# Nanobody mutations against archaeal A-type ATP synthase subunit F

An isoleucine on a β-strand near the N terminus marked the binding site on the target, subunit F of an archaeal A-type ATP synthase. Together with nearby leucines, it offered a hydrophobic patch beside a stretch of backbone available for hydrogen bonding.

Target sequence: MAKEQVGNIAVVGERALVLGFRLIGVENSFMAEGKKGVEKLLELYKSKKYSLIMASENIKSDMDRKMLDTIETSTNPLVVFIPLPGGKEEESVSELAKRILGVDISG

Starting nanobody: EVQLVESGGGLVQPGGSLTLSCAASGFTFSLSRMAWYRQAPGKKRELVAGITIGGGTSYMDSVKGRFTISRDNAKNSVYLQMNSLRAEDTAVYYCARHTVDLKRNKFYIHWGQGTLVTVSS

A model of the two together, with the target as the first chain:
């Protein structure tokens, strides 16, 4: 019998990423980039309010190695970095959710 | 009910290889992100590798180039090929399912009982 863990979702990243997730109903989506993106990611991580944080991969490049190692091995919250092609004209929100998360349609 | 059954663990020498398998049931496997976690004695469980529904993969830095996650949707199975094993890879390995309920803003992790991998001379 599989063990279940459940929690809330947050998103942090560029405007295009955040607006896409807000459109599909992820209400805890925060616009922040660069060093401010790192600060927001750490705030969300330390808050203990979320079980999944989806962060733009561009934020990853601004993090020091020790902090990145801590975040990448975390199981609660799970932090997933989302690779984007770098433009505003992106795959649909549905395609992004499928690519990154594996959407499960619960009956 | 969700079931995840790991197999393939065992004792192996440093530099050796093992393939872990996970048979899944009780959910639509092709619509779930799958992952492998591991937990060494006295340590917190850590994410080792993940694979999306489209086959995109991710790995923790210490296993990149040595471990390969894969999936077979026809067999409802996920695999972890582990090469160039080191003593620090010794742990219980857990198959995991990640799923998101966007309407409820909820993230779920389900994982099985685990399979032990021991890397020792």

All structures were predicted, and each outcome came from comparing computed interfaces rather than from measurement. Numbering is sequential along each chain, and residues belong to the nanobody unless assigned to the target.

In the starting model, Phe107 and Ile109 of CDR3 and framework Trp111 formed backbone hydrogen bonds with target Gly7, Gln5 and Lys3, respectively. Framework Tyr37 and Arg45 rested against target Thr75. Each round began from the current lead, the best design up to that point.

## Round 1: Asn105 to Gln, Lys106 to Glu, Tyr108 to Lys

These CDR3 mutations were predicted to strengthen binding and were carried forward. Asn105 had only grazed the target, whereas Gln105 paired backbones with target Ile9, lay against target Val26 and Glu27, and hydrogen-bonded to the backbone of target Gly25 and Glu27. Positions 106 and 108 kept their packing, although 106 lost a hydrogen bond to target Asn8. Glutamine's longer reach was a plausible contributor, but this round did not isolate it.

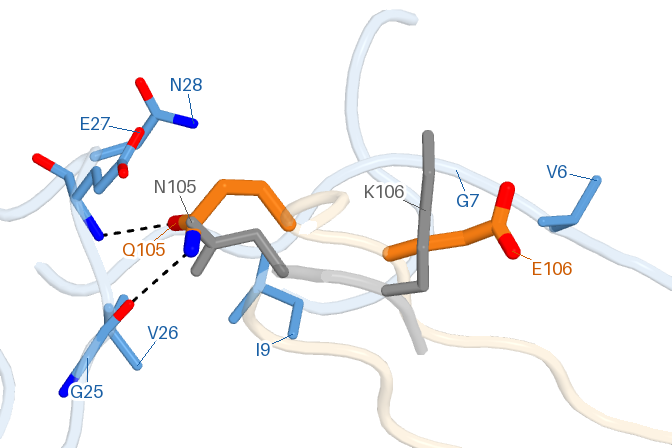
Asn105 to Gln and Lys106 to Glu, with old side chains in gray, new ones in orange, and target residues including Val6, Ile9, Gly25 and Glu27 in blue. Here and below, any dashes link polar atoms that lie close in one sampled model; the text counts only contacts that most of the models share.

## Round 2: Lys103 to Arg, Gln105 to Asn, Glu106 to Lys

The variant ranked far worse than the current lead and could not be placed reliably on the target. Shortening residue 105 may have cost its hydrogen bonds. However, the starting design had docked with Asn105 and Lys106, so Arg103 at the interface margin, or the combination, may also have mattered.

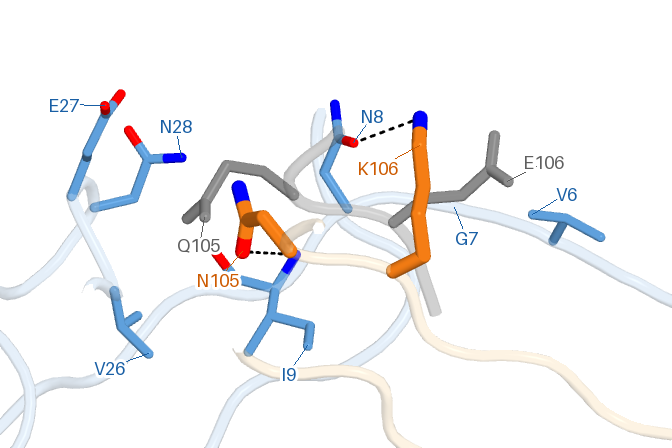
Gln105 to Asn and Glu106 to Lys near target Val6, Asn8, Ile9 and Glu27.

## Round 3: Leu102 to Tyr, Phe107 to Pro, Ile109 to Pro

This set was predicted to be very harmful, and no dependable pose emerged. Leu102 had touched target Ile24, while residues 107 and 109 had paired with the target strand. Proline lacks an amide hydrogen and fits β-strands poorly, so it may have broken that pairing.

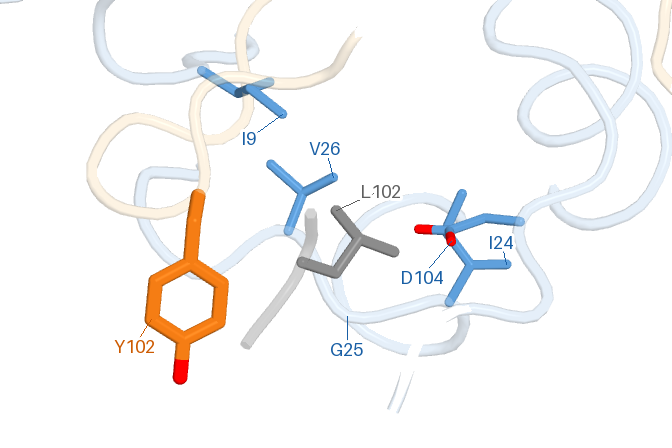
Leu102 to Tyr, overlaid on the earlier design's pose, near target Ile9, Ile24 and Val26.

## Round 4: Arg33 to Lys, Thr52 to Ile, Phe107 to Val

The modelled interaction became much weaker, leaving the pose uncertain. In the current lead, CDR1 Arg33 met target Gly102, CDR2 Thr52 skimmed target Arg99, and Phe107 nestled against target Ile9, Ser51 and Leu52. Valine probably could not replace the ring's packing, though its effect was not separated from the others.

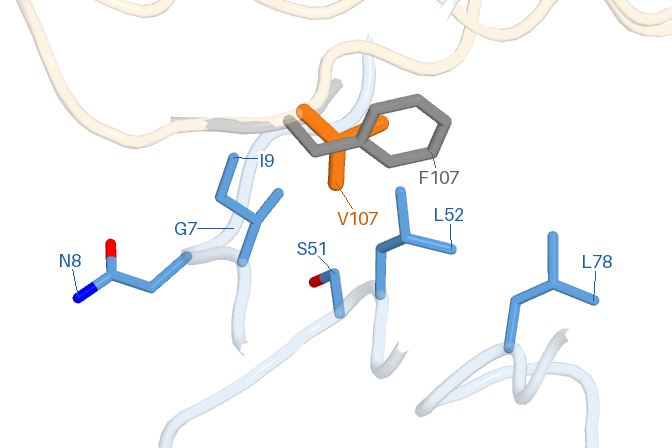
Phe107 to Val among target Ile9, Ser51, Leu52 and Leu78.

## Round 5: Glu106 to Trp, Ile109 to Thr

Together these mutations were predicted to weaken binding greatly. Glu106 had lain against target Val6, and Ile109 against target Gln5. Added bulk at 106 or lost hydrophobic surface at 109 could have disturbed the paired strands, but there was no trustworthy pose to check.

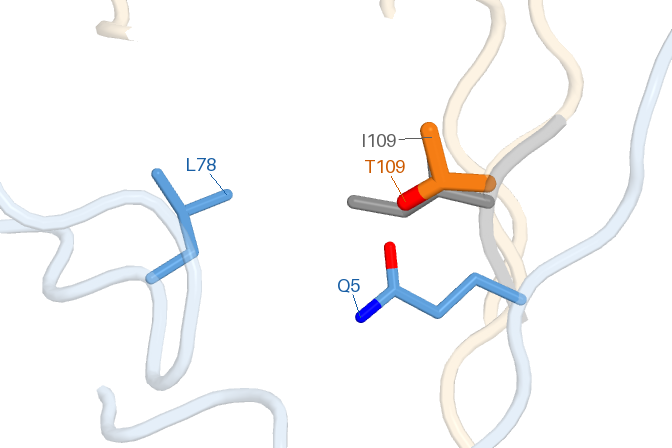
Ile109 to Thr beside target Gln5 and Leu78.

## Round 6: Asp101 to Ser, Phe107 to Glu, Lys108 to Thr

This combination ranked far worse, and the nanobody shifted. Glu107 hydrogen-bonded to target Ser51 but lacked the ring's packing on target Ile9 and Leu52. Thr108 moved onto target Gln5, with which Ile109 lost its backbone bond, while residue 101 still had no stable contact. New contacts elsewhere apparently could not compensate, perhaps because a carboxylate suited the hydrophobic patch poorly.

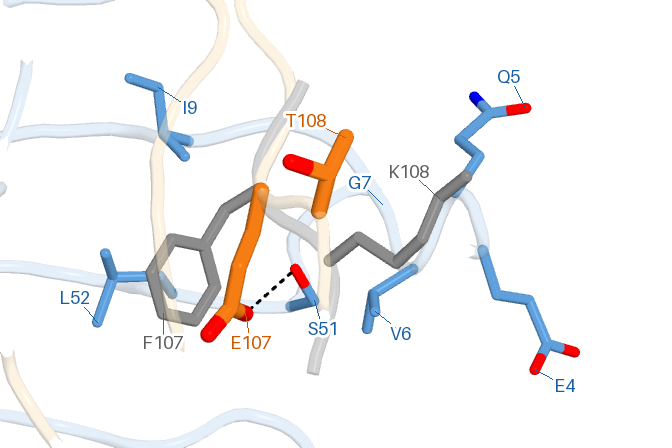
Phe107 to Glu and Lys108 to Thr with target Gln5, Val6, Ile9 and Ser51.

## Round 7: Arg33 to Ile, Val100 to Ile, Asp101 to Leu

These mutations were predicted to be harmless but no help, and were not kept. Both isoleucines packed against target Leu101, and the new leucine brushed target Asp104. Meanwhile, Val2 and His110 lost contacts with target Ala2, and Asp61 approached the like-charged target Glu72. Gains and losses may have cancelled.

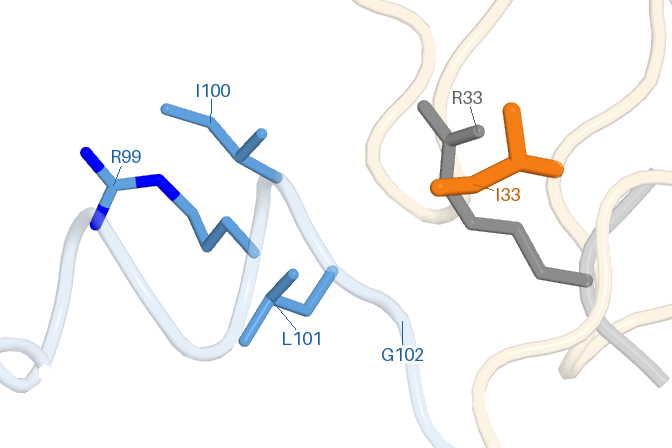
Arg33 to Ile beside target Arg99, Ile100, Leu101 and Gly102.

## Round 8: Thr57 to Asp

The ranking was essentially unchanged, so the current lead stayed. Thr57 in CDR2 had only just reached target Arg99, and aspartate made no persistent contact. A nearby opposite charge was not enough to produce a salt bridge.

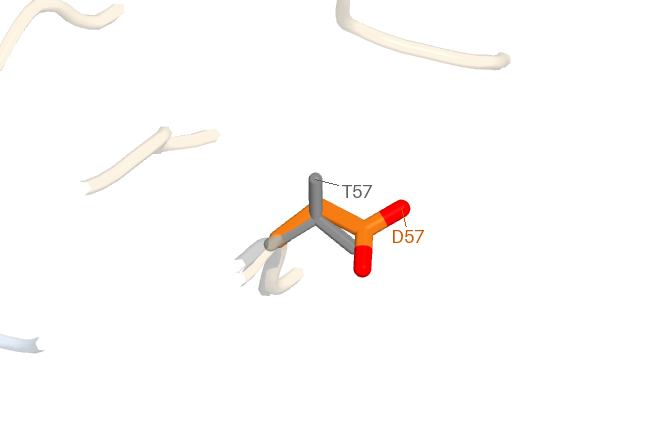
Thr57 to Asp, with the old nanobody overlaid on the new pose and no target residue close enough to draw.

## Round 9: Arg33 to Lys

On its own, this mutation was predicted to be helpful, and it joined the current lead. Where arginine had leaned on target Gly102, lysine hydrogen-bonded to the backbone of target Ile100. Its compact charged tip may suit a carbonyl exposed near the end of that helix. Trp111 also gained packing on target Gln5, while Val2 and His110 lost contacts with target Ala2. The setback in round 4 therefore probably arose from the accompanying mutations.

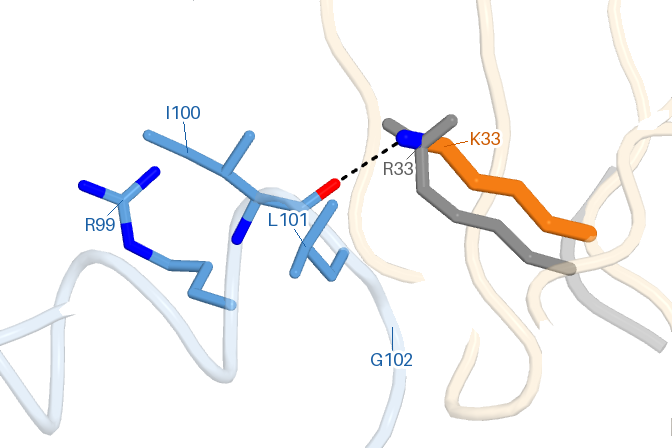
Arg33 to Lys beside target Arg99, Ile100, Leu101 and Gly102.

## Round 10: Ile53 to Val, His110 to Thr

The modelled interaction got stronger, and both mutations were kept. Residue 53 in CDR2 still grazed target Gly102, and residue 110 in CDR3 still rested on target Glu4, so the contacts did not explain the gain. Threonine's preference for β-strands was one possible factor.

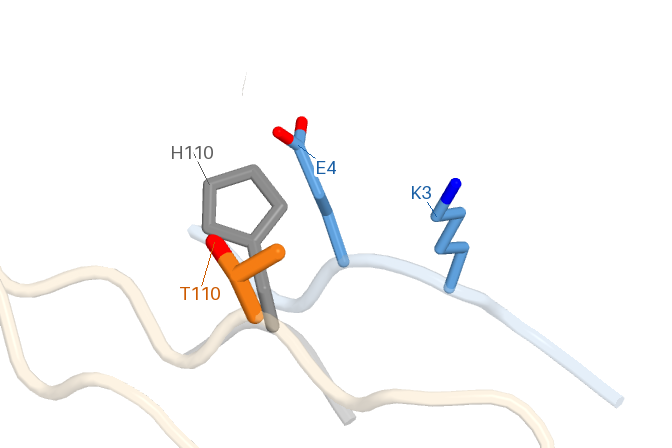
His110 to Thr next to target Lys3 and Glu4.

## Round 11: Gln105 to Thr

Threonine here was predicted to weaken binding. It retained the backbone bond with target Ile9 and added a hydrogen bond to target Asn8, but lost glutamine's contacts with the target loop from Gly25 to Glu27. The shorter side chain apparently could not span the gap.

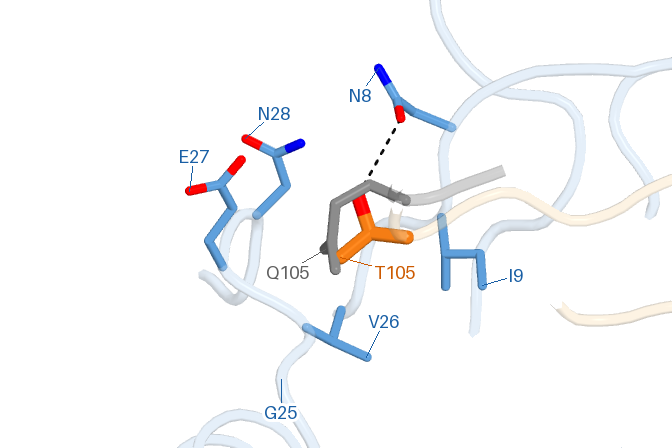
Gln105 to Thr with target Asn8, Ile9, Gly25 and Glu27.

## Round 12: Gln105 to Asn, Lys108 to Thr

The pair ranked worse. Asn105 bonded to the backbone of target Ile9 but no longer held the neighboring loop, again suggesting that length mattered. Thr108 packed against target Glu4 and Val6 but lacked the salt bridge that Lys108 by then made with that glutamate. Either loss could have contributed.

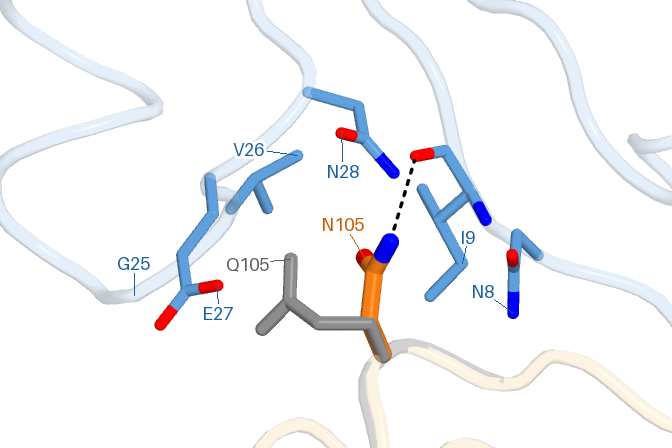
Gln105 to Asn with target Ile9, Gly25, Val26 and Glu27.

## Round 13: Leu102 to His, Phe107 to Tyr, Ile109 to Leu

Predicted binding weakened sharply, with no reliable docking. Phe107 had sat among target Ile9, Leu52 and Leu78, and Leu102 had skirted mostly nonpolar residues. More polar groups may have fitted these surroundings badly, and leucine at 109 lacked isoleucine's strand-favoring β-branch.

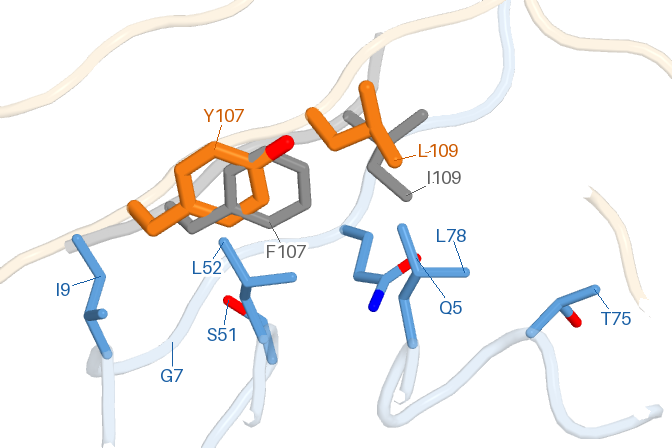
Phe107 to Tyr and Ile109 to Leu near target Gln5, Ile9, Leu52 and Leu78.

## Round 14: Phe107 to Arg

This single mutation was predicted to be severely harmful, and the pose became uncertain. It replaced a rigid nonpolar ring with a flexible charged chain, which would be costly to bury against target Ile9, Leu52 and Leu78. Changing position 107 alone was thus enough to undermine the modelled complex.

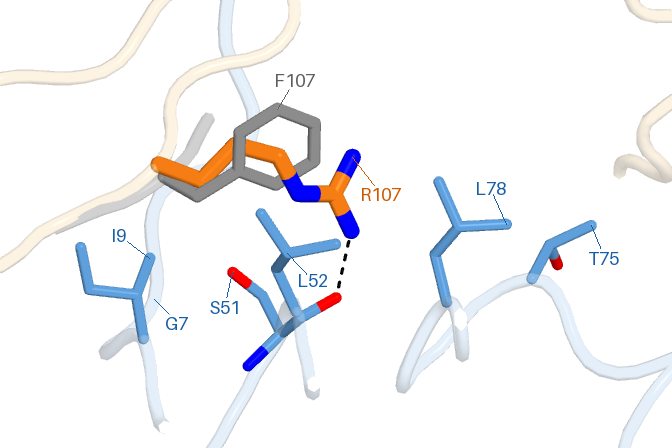
Phe107 to Arg among target Ile9, Ser51, Leu52 and Leu78.

## Round 15: Glu106 to Asp, Phe107 to Leu, Ile109 to Pro

The design ranked far worse and found no convincing placement. Aspartate shortened the side chain that had touched target Val6, leucine offered less surface than phenylalanine, and proline probably disrupted pairing with target Gln5. Their separate effects remained unknown.

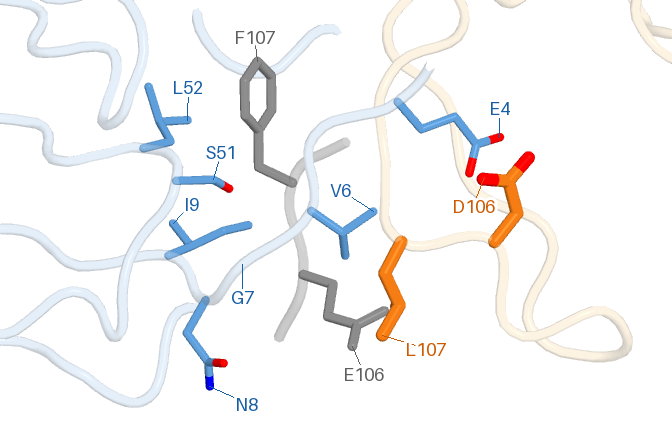
Phe107 to Leu and Glu106 to Asp, overlaid on the earlier design's pose, near target Val6, Ile9 and Leu52.

## Round 16: Val100 to Trp, Phe107 to Met, Lys108 to Asn

The modelled interaction was much weaker, and its geometry was unresolved. Tryptophan may have crowded target Leu101, where valine had fitted. Methionine lacked the flat ring at 107, and asparagine could not form a salt bridge with target Glu4.

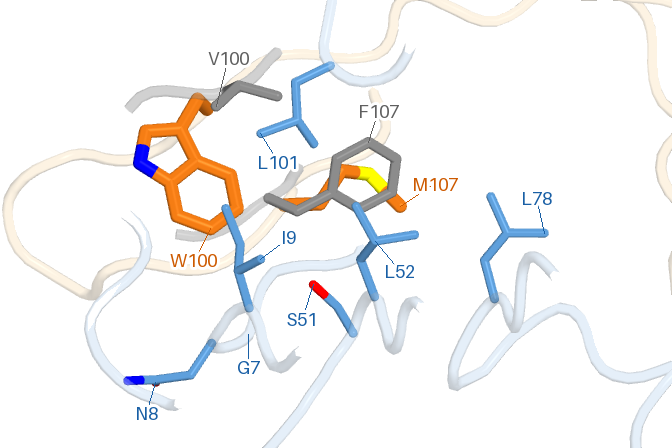
Phe107 to Met and Val100 to Trp, overlaid on the earlier design's pose, near target Ile9, Leu52, Leu78 and Leu101.

## The resulting design

The design from round 10 was best overall and ranked far better than the start, with a confidently predicted interface. It carried Arg33 to Lys, Ile53 to Val, Asn105 to Gln, Lys106 to Glu, Tyr108 to Lys and His110 to Thr.

Final nanobody: EVQLVESGGGLVQPGGSLTLSCAASGFTFSLSKMAWYRQAPGKKRELVAGITVGGGTSYMDSVKGRFTISRDNAKNSVYLQMNSLRAEDTAVYYCARHTVDLKRQEFKITWGQGTLVTVSS

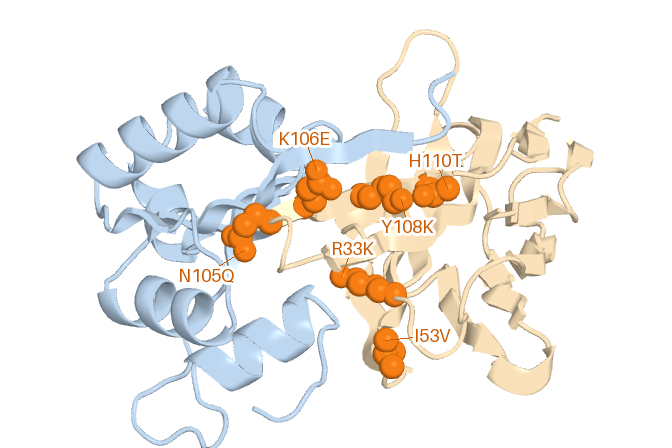
The final complex, with the target in pale blue, the nanobody in pale orange and side chains that differ from the start as orange spheres.

## What the predictions favored

The predictions favored an extended CDR3 running along the target's N-terminal strand, with residues 105, 107, 109 and framework 111 bonding to the backbone of target Ile9, Gly7, Gln5 and Lys3. Position 107 called for phenylalanine against target Ile9, Leu52 and Leu78. Position 105 called for glutamine, whose polar side chain was long enough to reach target Gly25 and Glu27.

Around this core, lysine was preferred over arginine at 33. Lys108 opposite target Glu4, along with Glu106, Thr110 and Val53, belonged to helpful combinations, though none was tested alone. Framework Tyr37, Arg45 and Leu47 added support at target Thr75 and Leu78.

The predictions argued against shortening residue 105, placing proline in the paired strand, or replacing Phe107 or Ile109. Every variant with either replacement ranked far worse, even with similar side chains, although only Phe107 to Arg was examined in isolation.